A helical minibinder against FliJ

A tyrosine stands midway along a mostly helical patch of the flagellar protein FliJ from Rhodobacterales, offering both an aromatic face and a hydrogen-bonding hydroxyl. Around it lie leucines, phenylalanines and polar side chains, the surface presented to a 65-residue minibinder. Every structure and effect described here comes from structure prediction, with no binding measured.

Target sequence: MRPDRKKSILEKMSRKNLAASLKIKKALADQRSQMSDLEGLLARIRELQASSEEPFYDTPSQFRAARFYSSKLAEQLEMVSNRIELIQTEIDNLVAVTRQDSLKRQKIDRLIAEAKQLIHQHSEREADKKTAYPSVVSRS

Starting binder: MSPFSRRSGRRGRRGRLSPRTRRFALRQALRQYRFFARRARRSGDPALVAIVLSIFVAEVRAILS

Folding the sequences together gives this model.
């Protein structure tokens, strides 16, 4: 493949890889924002549980209502905690993909640099032909 | 058949609360809802407000059942 075509193809690949990486980084930011919201919600549910433990009750009916509420808050705590675990797993997966994309882009960038060097060498050979008959032994 | 159903739509538990007892239980459920709803609103977290409301609805359904 000619070096100028190779460079053009690699530059397209690099742009596609970067665009994909930016989409993944946006998804990661969205997941981290959702995680932060859920961690805040978890803290607020725990605060409500703490306030329901204070003496508030004058009657057995008030005590029963508070116990019902405490039980339901504990169910919500568990549901939020489970959601946090799922989002953490998703964050871990997105981080791994981002790392892989970065390594691929580094390789593509090295190949672009190699193609640029070959284009430069070709231009030197064509210039040498115009001034003197250049030696063809300049490369291994 | 008689152990399973006294009326269509029963939940299979002992009889309903008396009207007086039910009204008292509802009043206490509302008092508790007001307590938690105020705190949820002050938190600024709409998800917590929705949770508090859903718990109140579940409590009312349990009282009326």

The binder's second helix runs past target S61, F56 and that tyrosine, Y69, while its third covers target L41, I45, L73 and F68. Each round alters the best design so far and is compared with it.

The first round tries A25→V, and the modelled interface deteriorates. The alanine, in the second helix, has no stable contact, and valine only grazes target S61. The backbone of binder V52 also loses its hydrogen bond to target Y69, so the added bulk may shift the fit.

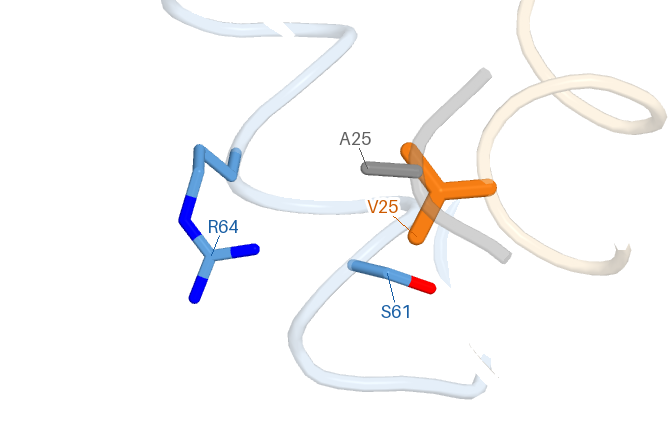
A25→V near target S61 and R64, with the old side chain gray, the new one orange and target residues blue. The close-ups each come from a single predicted structure, whose polar contacts are dashed; the text goes by what most predictions agree on, which may be fewer bonds.

I55→M, in the third helix, is predicted to impair binding. Isoleucine rests against target Y69, K72 and L73, whereas the methionine variant has no reliable placement. A compact, branched side chain probably fills this spot better than a flexible one.

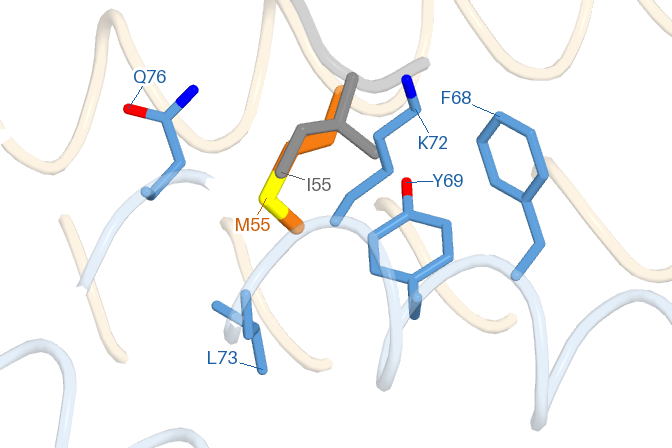
I55→M among target F68, Y69, K72, L73 and Q76.

With Y33→F/R39→A, the modelled interface deteriorates sharply. Binder Y33 only brushes target Y69, while R39 lies against target L48. The pair removes a hydroxyl and a long charged side chain, and the binder's position becomes uncertain. Either loss could be responsible.

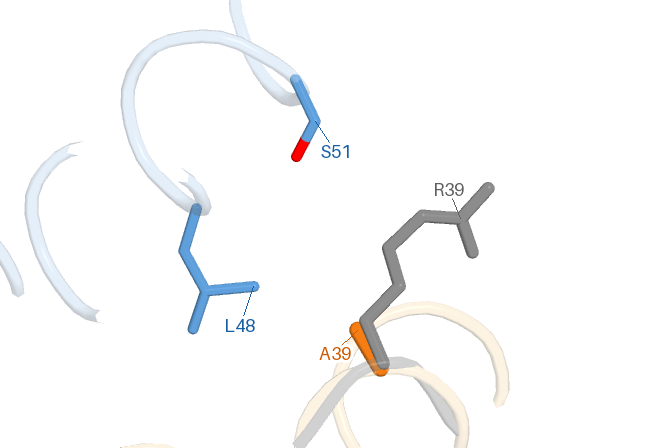
R39→A, overlaid on the earlier pose, near target L48 and S51.

R31→L is predicted to weaken binding. Arginine reaches from the second helix to F56 in a target loop, but leucine finds no lasting partner, and binder F35 and S43 lose touch with target S51 and R44, respectively. Reach may matter more here than hydrophobicity.

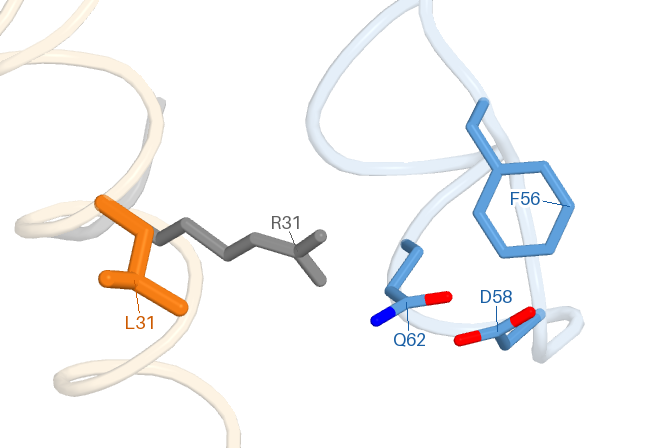
R31→L near target F56, D58 and Q62.

Under A25→V/V52→A, the modelled interface deteriorates greatly, and no dependable pose remains. Since A25→V alone costs less, trimming V52 seems to add damage. Alanine could still make valine's backbone hydrogen bond to target Y69, so the contacts do not explain why.

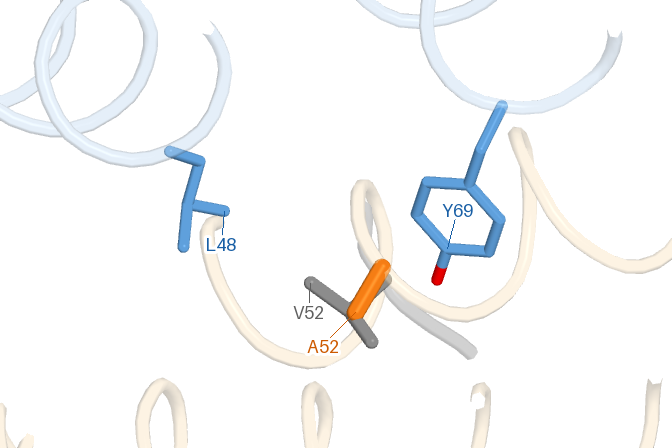
V52→A, overlaid on the earlier pose, near target L48 and Y69.

I51→L/E59→D is predicted to impair binding severely. In the third helix, I51 sits against target L41 and Q76, and E59 against target F68. Both substitutions preserve chemistry while altering shape or length, yet the variant cannot be placed with confidence. Their effects are inseparable here.

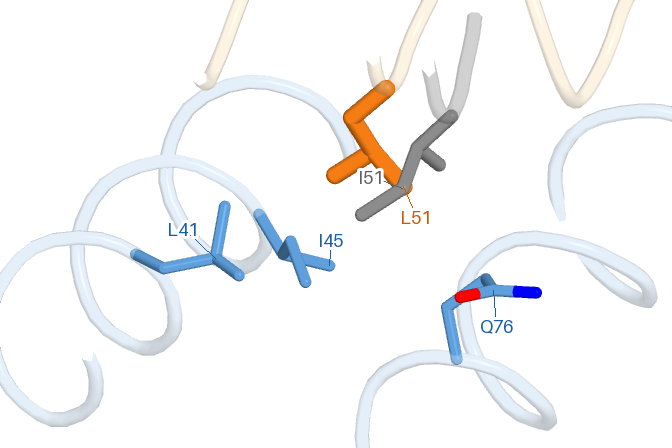
I51→L, overlaid on the earlier pose, near target L41, I45 and Q76.

The next round makes I51→F alone, and the modelled interface deteriorates markedly. Isoleucine's fit against target L41 and Q76 gives way to an uncertain pose. Hydrophobicity is apparently insufficient at this position, where the shape of the side chain may be decisive.

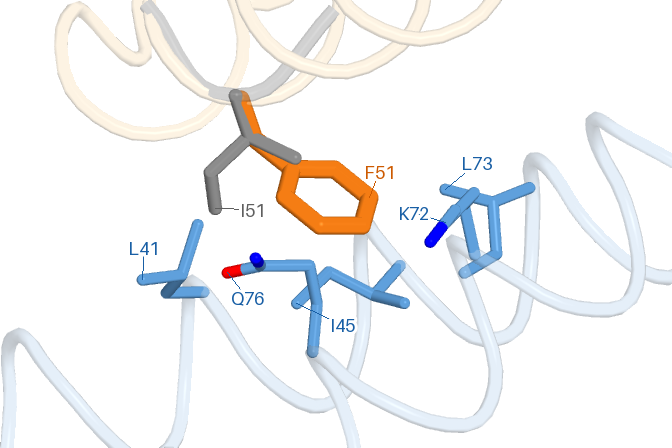
I51→F, overlaid on the earlier pose, near target L41, I45, K72, L73 and Q76.

With A58→E/E59→Q, the modelled interface improves. Binder A58 scarcely reaches target F68, but glutamate lies along F68 and K72 and forms a salt bridge with the lysine. Glutamine at 59 keeps the contact with F68. Moving the negative charge toward K72 is a plausible cause, though neither substitution is tested alone. Both are carried forward.

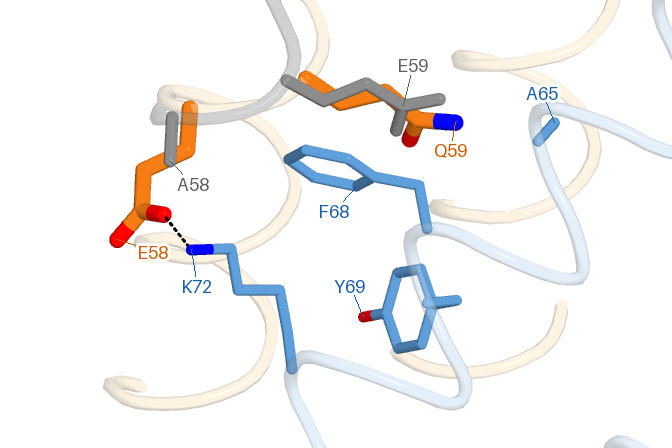
A58→E/E59→Q beside target A65, F68, Y69 and K72.

L48→F/E58→A is predicted to impair binding greatly. Binder L48, in the third helix, nestles among target L41, R44, I45 and L48. The variant puts a bulky ring there and removes the acid that pairs with target K72, leaving no trustworthy pose. Both could contribute.

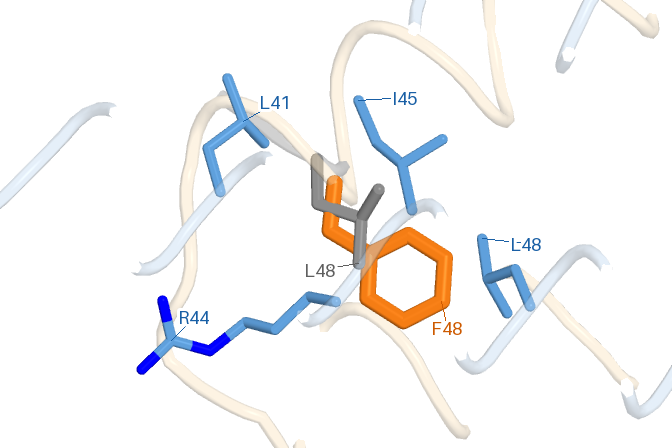
L48→F, overlaid on the earlier pose, among target L41, R44, I45 and L48.

L48→Q by itself makes the modelled interface deteriorate steeply, again without a settled pose. An amide is a poor partner for the target's leucines and isoleucine. Together with the previous round, this suggests a need for a nonpolar side chain of about leucine's size.

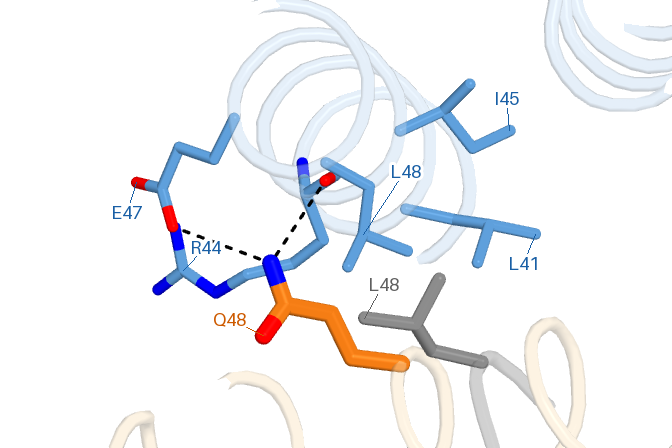
L48→Q among target L41, R44, I45, E47 and L48.

For A47→Y/I51→T, the prediction is much impaired binding. Both original residues touch target L41, and the variant has no clear placement. Tyrosine may crowd that leucine, or the smaller, polar threonine may cover it poorly. Every replacement tried for I51 is thus part of a much poorer design.

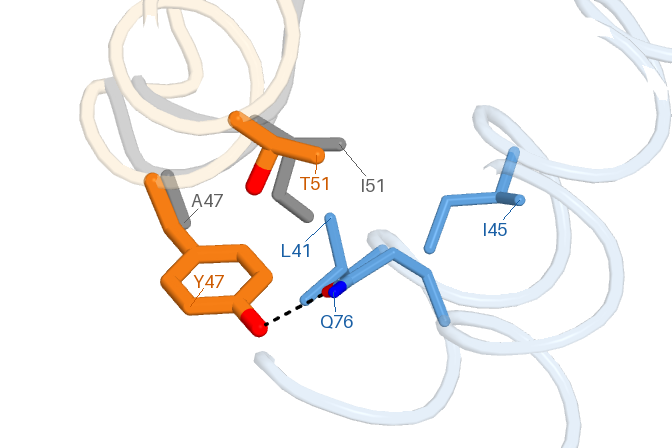
A47→Y/I51→T near target L41, I45 and Q76.

F24→E, in the second helix, is predicted to improve binding. Phenylalanine lies against target T59 and S61, which glutamate only skims. Less contact does not readily explain a gain, although a polar residue may suit this hydroxyl-bearing edge better. E24 joins the best design so far.

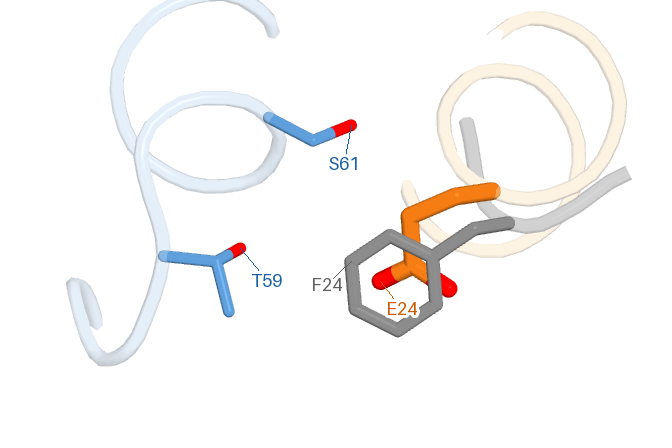
F24→E beside target T59 and S61.

After Q28→K/E58→D, the modelled interface deteriorates badly. Lysine at 28 keeps glutamine's contact with target Q62 but loses S61. Aspartate, a carbon shorter than glutamate, gives up target F68 and the salt bridge, hardly reaching K72. The bond from binder V52 to target Y69 also disappears. Insufficient reach at 58 is plausible, but the lysine may share the blame.

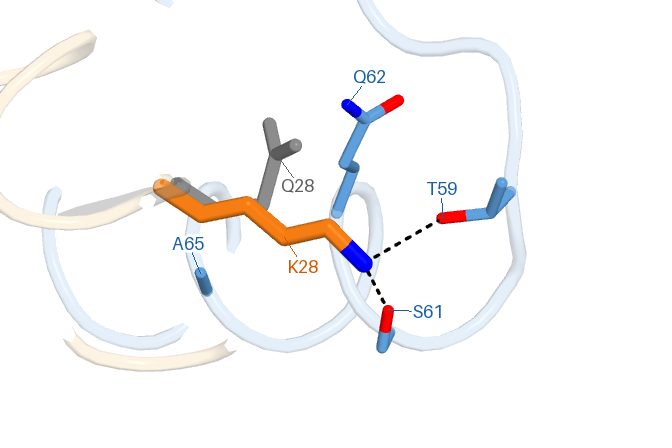
Q28→K near target T59, S61, Q62 and A65.

Q28→A/Q32→A improves the modelled interface. These second-helix alanines keep the glutamines' partners, target S61 and Q62 for position 28 and target A65 and Y69 for position 32. Binder R31 now hydrogen-bonds to the backbone of target F56 and touches Q62, while binder Q59 gains target A65. Smaller side chains may let the helices settle closer. The V52 hydrogen bond is lost, so it appears dispensable. Both alanines are kept, with the credit undivided.

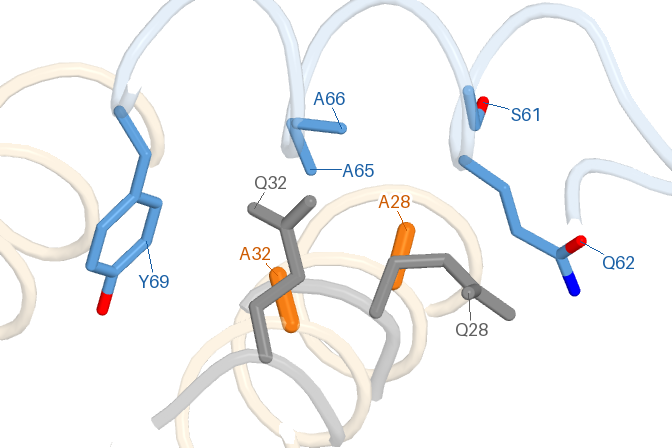
Q28→A/Q32→A facing target S61, Q62, A65, A66 and Y69.

E24→T leaves the modelled interface about as good as before. Both residues merely graze target S61, suggesting that the earlier gain owes more to losing phenylalanine than to adding charge. E24 stays.

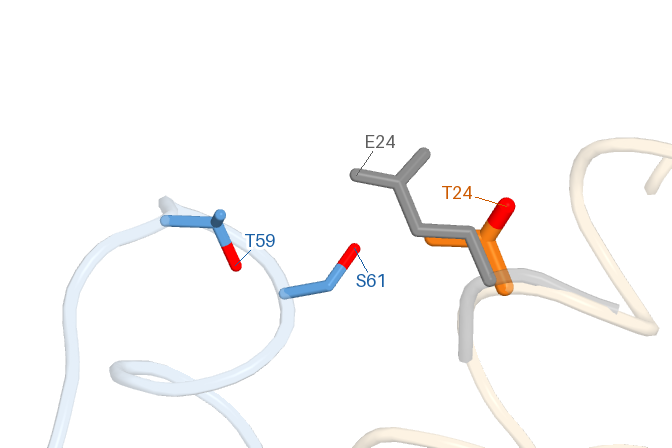
E24→T beside target T59 and S61.

D45→L/F56→Q is predicted to make little difference to binding. In the binder's loop, leucine trades aspartate's salt bridge with target R44 for packing against L41 and R44. In the third helix, glutamine lies against target Y69 and hydrogen-bonds to it, where binder F56 made only slight contact. Gains and losses may cancel, and neither substitution is kept.

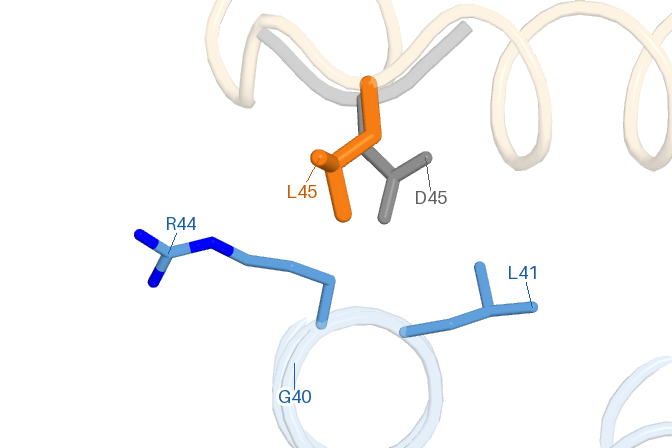
D45→L near target G40, L41 and R44.

The best design overall carries F24→E/Q28→A/Q32→A/A58→E/E59→Q. Its modelled interface is confidently placed and greatly improved over the start.

Final binder: MSPFSRRSGRRGRRGRLSPRTRREALRAALRAYRFFARRARRSGDPALVAIVLSIFVEQVRAILS

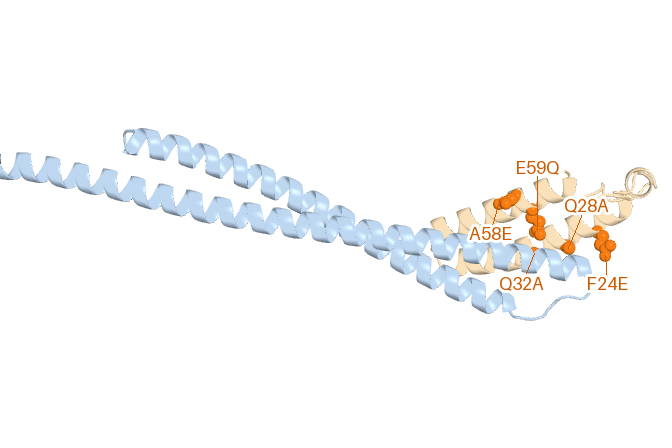
The final complex, with the target pale blue, the binder pale orange and side chains that differ from the start as orange spheres.

The predictions favor a closely fitted aliphatic core on the binder's third helix: leucine at 48 against target L41, I45 and L48, isoleucine at 51 against target L41 and Q76, and isoleucine at 55 against target F68, Y69, K72 and L73. Binder A47 and V52 are best left in place, though they change only in paired substitutions. Beside this core, the favored pair is glutamate at 58, long enough to meet target K72, and glutamine at 59, which hydrogen-bonds to the backbone of target A65.

On the second helix, the predictions favor alanines at 25, 28 and 32, a polar residue at 24, and arginine at 31 to reach target F56. Binder F35, F36 and R39 cover target S51, Y69 and L48, respectively, though the phenylalanines are never varied. The changes to avoid are reshaping the core or making it polar, shortening the side chains at 31 or, less certainly, 58, and adding hydrophobic bulk near target S61.